# Mutating a minibinder against a TraR/DksA family regulator

The target is a TraR/DksA family transcriptional regulator from Kribbella.

Target sequence: MTTDVGRTQHASEPEARQRLEHERNSRLTQLRAIEDGAPHTEDELQPAHTASIQRVLEEIDSAGQRLAHGSYGTCKRCRRAVPVERLEILPYVALCVACQERAI

Starting binder: SDEEIEQRKIKRRIKLALKEIEKVIKKIKDPKLKKKLMKKFEKAEKNLKENPPSEKMESNVSSLLALVLELAEKEKQ

Structure prediction before any mutation:
Amino acid sequence: MTTDVGRTQHASEPEARQRLEHERNSRLTQLRAIEDGAPHTEDELQPAHTASIQRVLEEIDSAGQRLAHGSYGTCKRCRRAVPVERLEILPYVALCVACQERAI
Amino acid sequence: SDEEIEQRKIKRRIKLALKEIEKVIKKIKDPKLKKKLMKKFEKAEKNLKENPPSEKMESNVSSLLALVLELAEKEKQ
Repeated sequence: MTTDVGRTQHASEPEARQRLEHERNSRLTQLRAIEDGAPHTEDELQPAHTASIQRVLEEIDSAGQRLAHGSYGTCKRCRRAVPVERLEILPYVALCVACQERAI
Repeated sequence: SDEEIEQRKIKRRIKLALKEIEKVIKKIKDPKLKKKLMKKFEKAEKNLKENPPSEKMESNVSSLLALVLELAEKEKQ
């Protein structure tokens, strides 16, 4: 679809939905590659990587629900807008940086 | 064209993700973990410098970002 200069305050709902779908497909592809083509090298971080992909898939589904209900792009905890640049690279994120750091 | 626009968006997202990855790695306290993640970051940074942006490149960087965030969160438990 037509996009703005790329760094608007909030992505449109169709843009966000397309972004989430693209992310889901990318992560499913990665998961299949792990399941089909066993790693050729020992990587002690691989179990954490696999778990991370699975968690992201769950978070993508949750973000889709927030998009359907009209709360996408606002921090789940403080209700302030999540910065556009954060959503650009983490389209499924539920928390702003400050709230995410407090919850950890 | 649409291809050029999409490739610019991919490159922008890769650059933003790499910046965030480096920022999070610097906060990691365990030096062995930090060194391993820094090597992965440097490899991804070199890949963008030497190759045209691609969806596969973006997918790998996005995975690294998610991994780094998860490991940083676990370290703070």

Every structure and binding outcome here is a prediction from computer modelling, not a measurement.

## 1. Leu16His + Glu20Arg

Does Leu16His + Glu20Arg cost us anything in binding?

Prediction: Yes, a great deal, and no reliable pose emerges. In the starting design, both helix 1 residues rest against the target's Ile89, and Leu16 also meets its Glu85. Making one more polar and reversing the other's charge may spoil that fit. The starting design remains the running best.

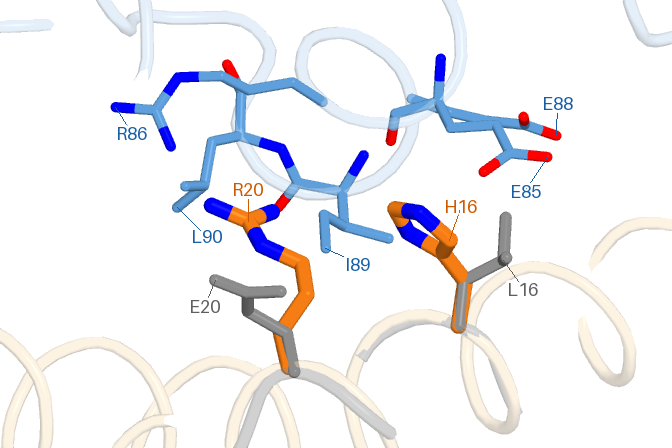
Leu16His + Glu20Arg laid onto the earlier pose near target Glu85, Arg86 and Ile89, with old side chains gray, new ones orange and target residues blue. Only one of the repeated predictions is pictured each time, with dashes for its possible hydrogen bonds; the discussion ignores those that don't recur across predictions.

## 2. Leu69Phe + Glu73Asp

Is Leu69Phe + Glu73Asp likely to strengthen binding?

Prediction: No, it is probably neutral. On helix 3, Phe69 keeps leucine's contact with target Leu90 and extends to Gln100 and Ile104. Asp73 forms a salt bridge with target Arg55, where glutamate only grazed the surface. However, the binder's Glu20 and Leu65 slip off target Ile89, perhaps cancelling the gains. Neither mutation is kept.

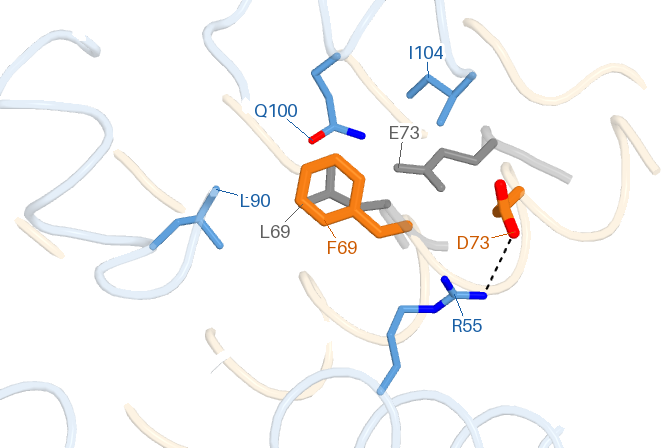
Leu69Phe + Glu73Asp with target Arg55, Leu90, Gln100 and Ile104.

## 3. Leu65Met + Leu69Ala

What does Leu65Met + Leu69Ala do to binding?

Prediction: It impairs binding severely. Leu65 covers the target's Ile89 and Leu90, whereas methionine holds only Leu90. Alanine at 69 gives up Leu90 entirely. The likely problem is thinner cover over this hydrophobic patch, and both leucines stay.

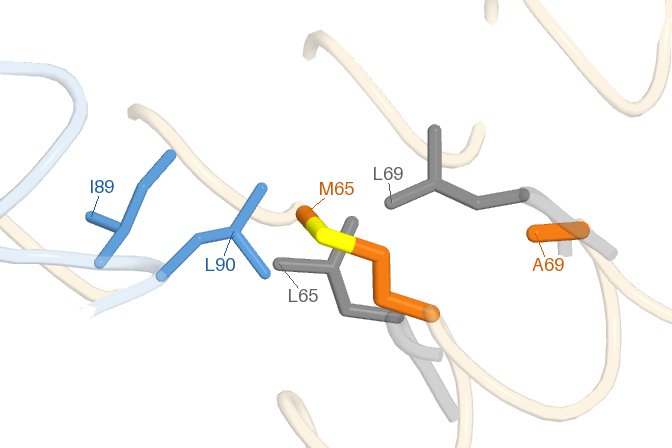
Leu65Met + Leu69Ala beside target Ile89 and Leu90.

## 4. Leu65Val + Leu67Glu

Is there a binding cost to Leu65Val + Leu67Glu?

Prediction: Yes, a large one, with no dependable placement of the binder. Valine has less reach than the leucine spanning target Ile89 and Leu90. Glutamate brings a charge to where Leu67 lies against target Ala48 and His49. Either could be responsible, and both are dropped.

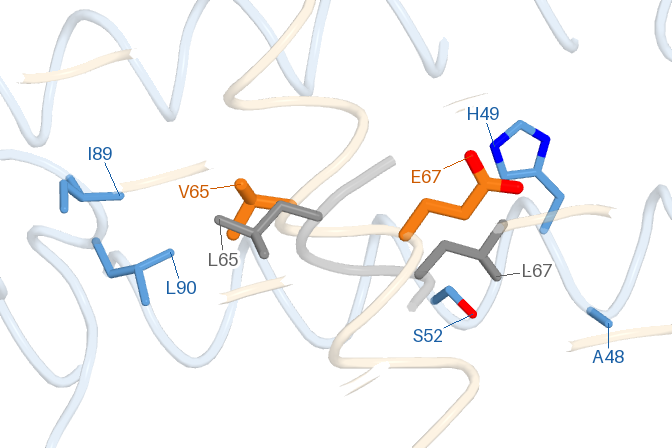
Leu65Val + Leu67Glu near target Ala48, His49, Ile89 and Leu90.

## 5. Leu16Arg + Ser63Trp

Is Leu16Arg + Ser63Trp likely to tighten binding?

Prediction: No, it probably weakens it greatly, and the complex cannot be modelled with confidence. Arginine puts a charge beside the target's hydrophobic Ile89. Tryptophan may be too large for the spot where Ser63 hydrogen-bonds to target Gln30 and touches His49. The running best is unchanged.

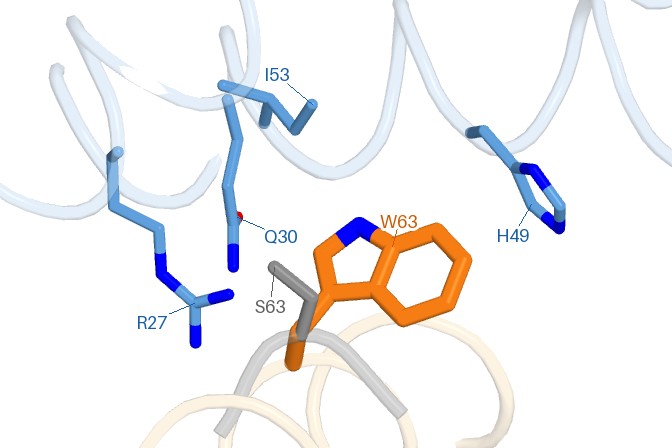
Ser63Trp among target Arg27, Gln30, His49 and Ile53.

## 6. Leu16Pro + Glu20Tyr

How does Leu16Pro + Glu20Tyr affect binding?

Prediction: It impairs binding drastically, leaving no convincing pose. Both residues that are replaced lean on target Ile89. Proline lacks the backbone NH that a helix needs and could distort helix 1, while tyrosine swaps a flexible acid for a bulky ring. Neither is carried forward.

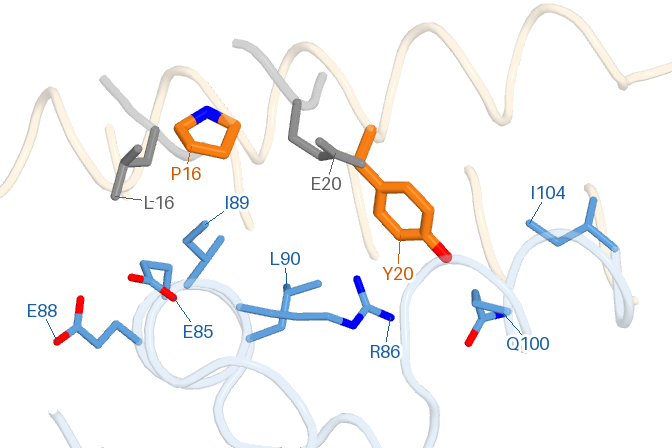
Leu16Pro + Glu20Tyr near target Glu85, Arg86 and Ile89.

## 7. Arg12Ala + Leu67Ile

Does Arg12Ala + Leu67Ile cost us any binding?

Prediction: Yes, binding weakens. Alanine removes Arg12's salt bridges to target Glu85 and Glu88, and Ile67 keeps target His49 but loses Ala48. The binder's Arg13 now pairs with Glu88, yet its Leu16, Ala17 and Glu20 all leave target Ile89. Helix 1 seems to sit less well, and the variant is set aside.

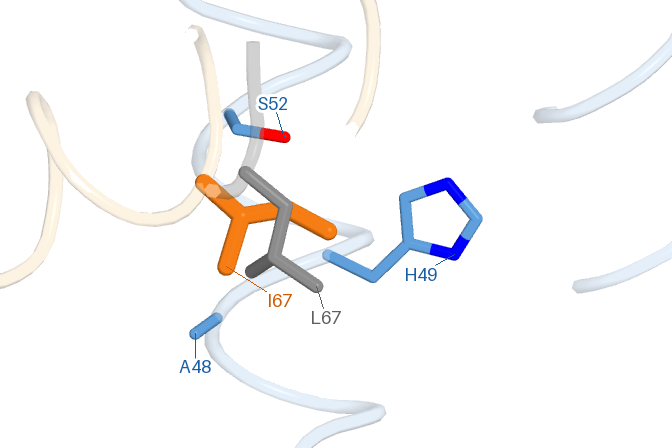
Leu67Ile beside target Ala48, His49 and Ser52.

## 8. Glu20Asp + Ser59Trp

Is Glu20Asp + Ser59Trp likely to improve binding?

Prediction: No, it probably makes it far weaker, and the binder finds no clear position. Aspartate keeps the charge but shortens the side chain touching target Ile89. Tryptophan replaces the small hydroxyl that bonds to target Gln30 with a ring that may crowd it. The starting design stays in place.

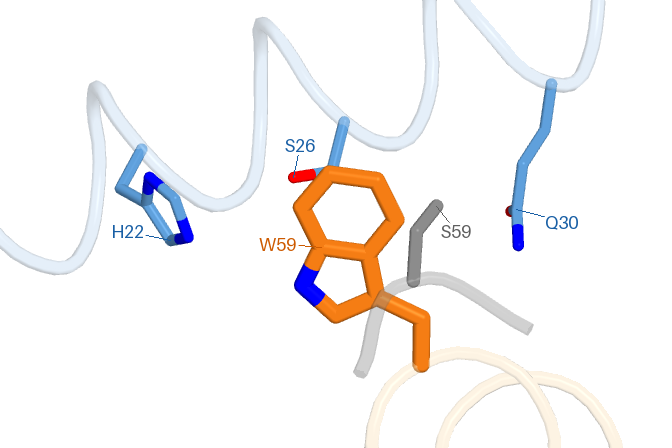
Ser59Trp near target His22, Ser26 and Gln30.

## 9. Glu58Asp + Glu73Ile

What does Glu58Asp + Glu73Ile do to binding?

Prediction: It enhances binding. Glu73 only brushes target Gln100 and Ile104, whereas isoleucine settles against Ile104, a natural hydrophobic partner. Asp58 loses the salt bridge to target Arg19. Elsewhere, binder Glu20 pairs with target Arg86, binder Lys27 reaches Ile104, and binder Glu55 hydrogen-bonds to target His22.

Better packing around Ile104 is a plausible cause, though neither mutation is tested alone. Both enter the new running best.

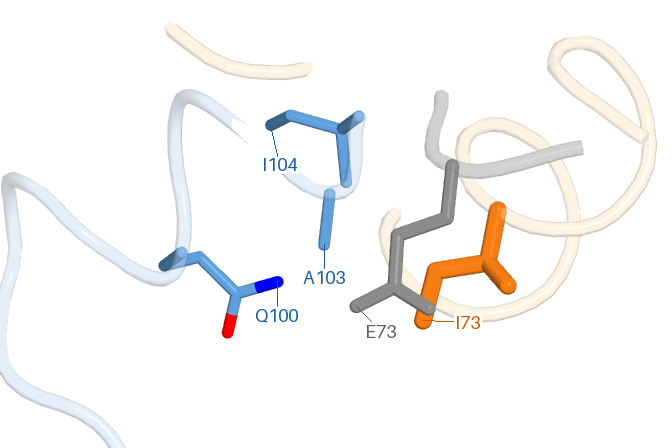
Glu73Ile beside target Gln100, Ala103 and Ile104.

## 10. Glu20Asp + Lys76Met

Do we lose any binding with Glu20Asp + Lys76Met?

Prediction: Yes, a lot, and no trustworthy pose remains. In the running best, Glu20 reaches both Arg86 and Ile89 on the target, which the shorter aspartate may not manage. Lys76 lies against target Ile104 and hydrogen-bonds to the backbone of Arg102. Methionine could mimic that packing but cannot donate the bond. Both mutations are discarded.

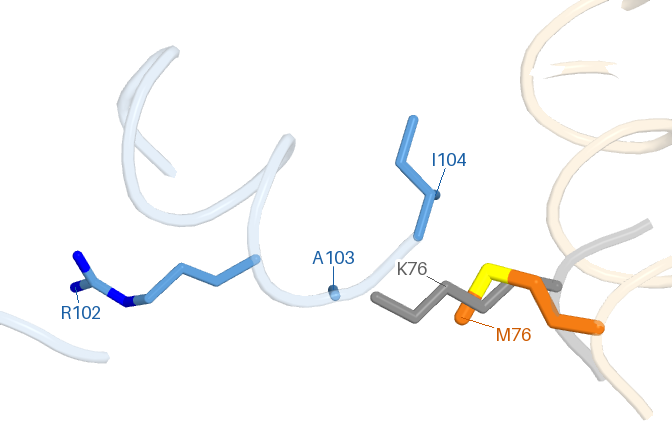
Lys76Met with target Arg102, Ala103 and Ile104.

## 11. Lys27Glu + Ser59Arg

Is Lys27Glu + Ser59Arg likely to strengthen binding?

Prediction: No, it probably weakens it. Reversing the charge at 27 removes a salt bridge to target Glu101 and contact with Ile104. Arg59 leans on target Ser26 and retains the backbone hydrogen bond with Gln30, but loses the one made by serine's side chain. The new contact apparently falls short of compensating, so the running best stands.

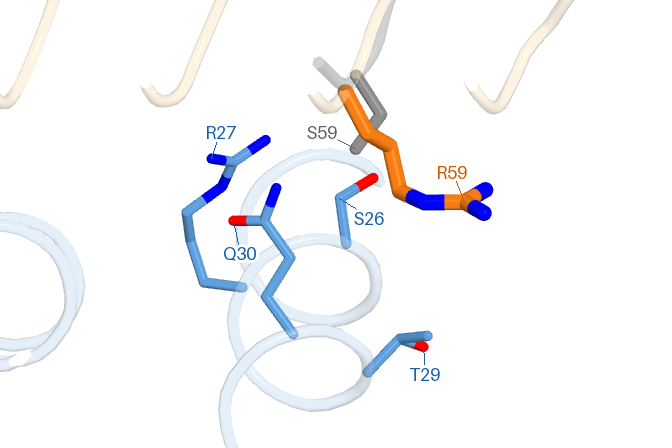
Ser59Arg near target Ser26, Arg27 and Gln30.

## 12. Asn60His + Ala66Ile

What happens to binding with Asn60His + Ala66Ile?

Prediction: It is impaired. Asn60 only skims target Gln30, and histidine finds no lasting partner. Ile66 fits against target Arg27, Ser52, Ile53 and Val56, much more contact than alanine makes. Yet binder Lys40 leaves target Leu45, and binder Glu55 and Ser59 lose hydrogen bonds to His22 and Gln30. The added bulk may shift the helix, showing how a local gain can cost contacts elsewhere. Neither mutation is kept.

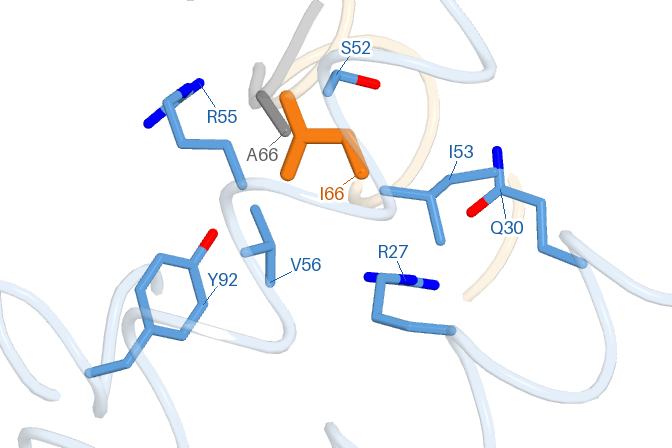
Ala66Ile among target Arg27, Ser52, Ile53 and Val56.

## 13. Leu16Phe + Leu71Ile

Does Leu16Phe + Leu71Ile cost us anything in binding?

Prediction: Yes, binding drops. Ile71 makes firmer contact with target Ala48 than leucine does, but Phe16 trades target Ile89 for Glu85. Binder Glu20 also leaves Ile89, and binder Arg12 loses its salt bridge to Glu88. Shape may matter at 16 as much as hydrophobicity. Both leucines are retained.

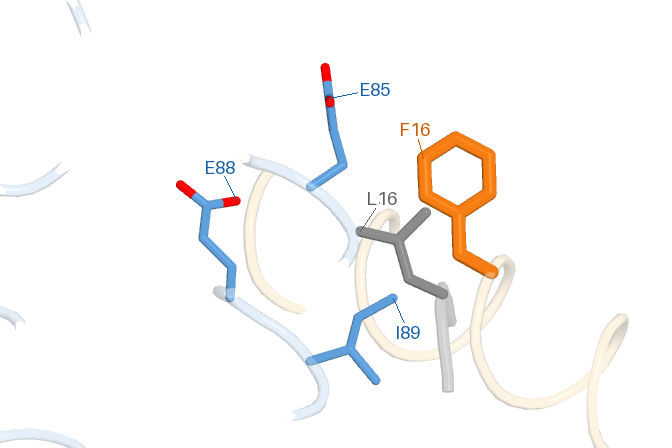
Leu16Phe beside target Glu85, Glu88 and Ile89.

## 14. Ser63Leu + Glu70Asn

Is Ser63Leu + Glu70Asn likely to strengthen binding?

Prediction: Yes, likely. In the running best, Ser63 hydrogen-bonds to target His49. Leucine instead nestles among Gln30, His49 and Ile53. Asn70 gives up glutamate's salt bridge to target Arg55 but adds a hydrogen bond to Ser52. Binder Ser59 also gains hydrogen bonds with target Arg27.

Leucine may fill a space that serine leaves open and tryptophan would overfill, though the credit belongs to the pair. Both mutations join the running best.

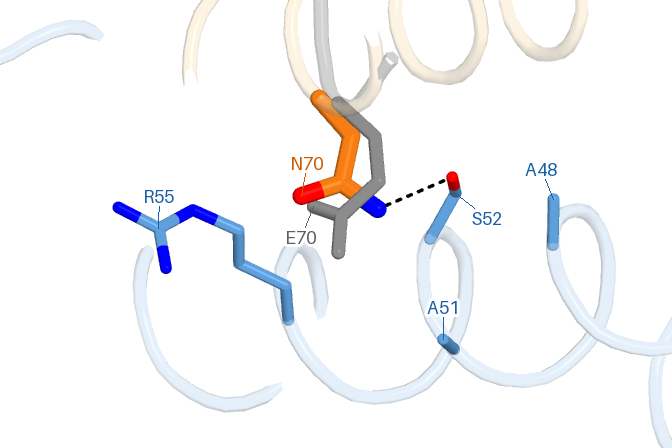
Glu70Asn near target Ala48, Ala51, Ser52 and Arg55.

## 15. Leu16Tyr + Ser62Glu

What does Leu16Tyr + Ser62Glu do to binding?

Prediction: It impairs binding sharply. Tyr16 still touches target Glu85 and Ile89, but binder Arg12 loses its salt bridges to Glu85 and Glu88, and binder Ala17 leaves Ile89. Position 62 moves from faint contact with target Glu23 and Arg27 to faint contact with Ile89 and Leu90. The ring may displace helix 1, or the acid may sit poorly by that greasy patch. The variant is dropped.

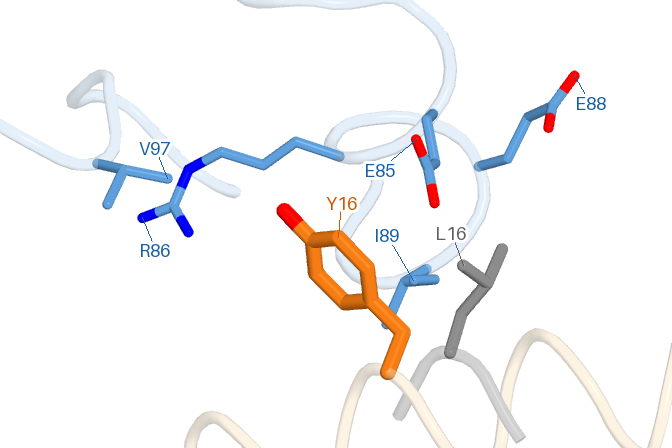
Leu16Tyr with target Glu85, Glu88 and Ile89.

## 16. Leu33Ile + Leu67Pro

Is there a price in binding for Leu33Ile + Leu67Pro?

Prediction: Yes, a steep one, and the model offers no credible pose. Leu33, on helix 2, makes only glancing contact with target Leu45. Proline at 67 is the likelier cause, since it replaces the side chain lying against target Ala48 and His49 and may kink helix 3. The running best holds.

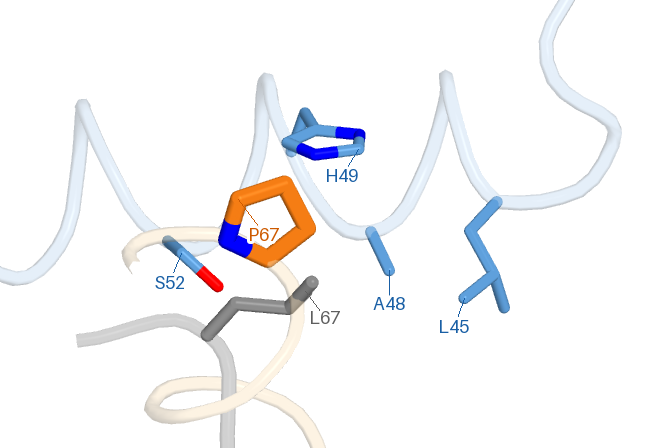
Leu33Ile + Leu67Pro laid onto the earlier pose, showing position 67 near target Leu45, Ala48 and His49.

## 17. Arg13Tyr + Leu67His

Is Arg13Tyr + Leu67His likely to help binding?

Prediction: No, it probably weakens it greatly, and the binder's placement becomes uncertain. Arg13 lies along target Glu88 and hydrogen-bonds to its backbone, a geometry tyrosine may not reproduce. Histidine is flatter and more polar than the leucine facing target Ala48 and His49. Neither goes forward.

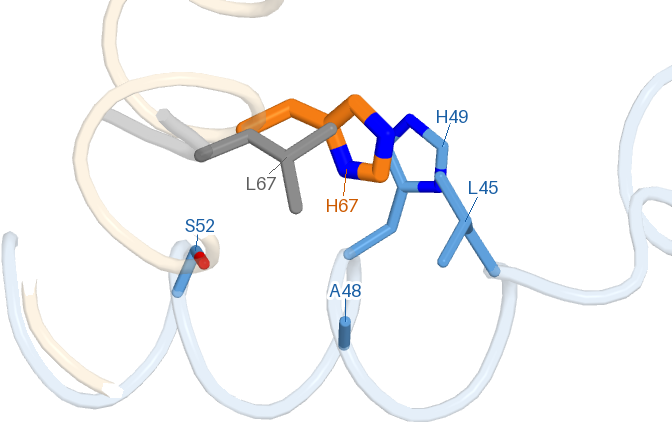
Arg13Tyr + Leu67His laid onto the earlier pose, showing position 67 near target Ala48, His49 and Ser52.

## 18. Arg12Tyr + Ser59Glu

How does Arg12Tyr + Ser59Glu change binding?

Prediction: It impairs binding heavily. Uncharged Tyr12 cannot replace the salt bridges to target Glu85 and Glu88. Glu59 hydrogen-bonds to target His22 and Ser26 instead of Arg27 and Gln30. Binder Glu20, Leu65 and Leu69 also lose their hold on the target's Ile89–Leu90 patch, suggesting a wider shift. Both mutations are left out.

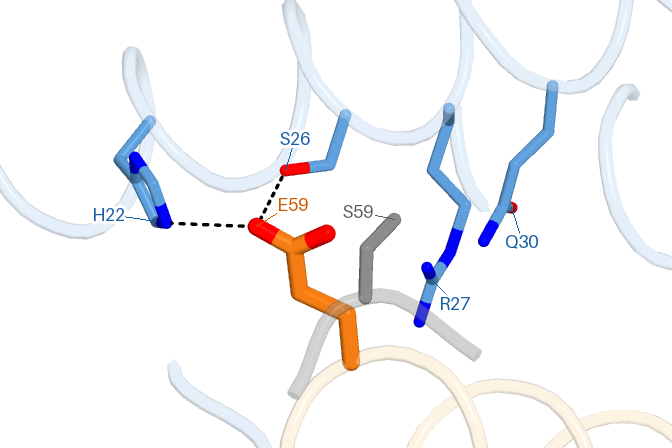
Arg12Tyr + Ser59Glu, showing position 59 near target His22, Ser26, Arg27 and Gln30.

## What this target wants from a binder

The best design overall is variant 14, which carries Glu58Asp + Ser63Leu + Glu70Asn + Glu73Ile. It has a confidently modelled interface and is predicted to bind better than the starting design.

Final binder: SDEEIEQRKIKRRIKLALKEIEKVIKKIKDPKLKKKLMKKFEKAEKNLKENPPSEKMDSNVSLLLALVLNLAIKEKQ

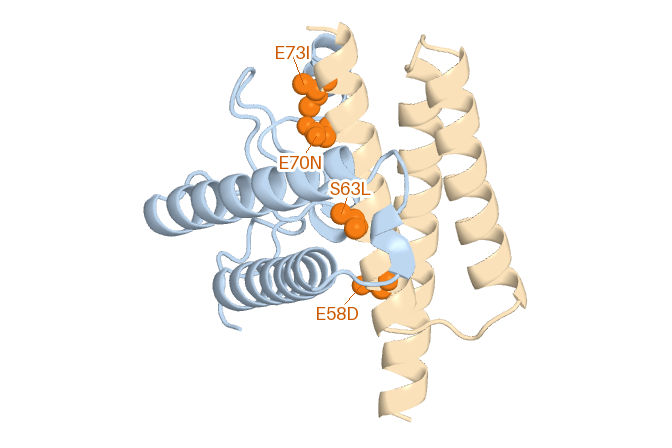
The final complex, with the target pale blue, the binder pale orange and side chains that differ from the start shown as orange spheres.

Because the mutations come in pairs, single-position preferences are inferences. The predictions favor keeping the target's Ile89 and Leu90 covered, with binder leucines at 16 and 65 and a sizeable hydrophobe at 69, where phenylalanine appears tolerated. Around that patch, they favor Arg12 facing target Glu85 and Glu88, Arg13 along Glu88, and a full-length glutamate at 20 reaching Arg86.

Along helix 3, they favor a small hydrogen-bonding serine at 59 for target Arg27 and Gln30, leucines at 63 and 67 around target His49, and asparagine at 70 for target Ser52. Near target Ile104, they favor keeping the binder's Lys27 and Lys76. Isoleucine at 73 arrives with a predicted gain, although its contact with Ile104 is not prominent in the final model.

The predictions argue against rings or charges at 16, polar residues at 67, larger side chains at 59 and 66, and proline within either contacting helix. New contacts appear to pay off only when the rest of the interface stays seated.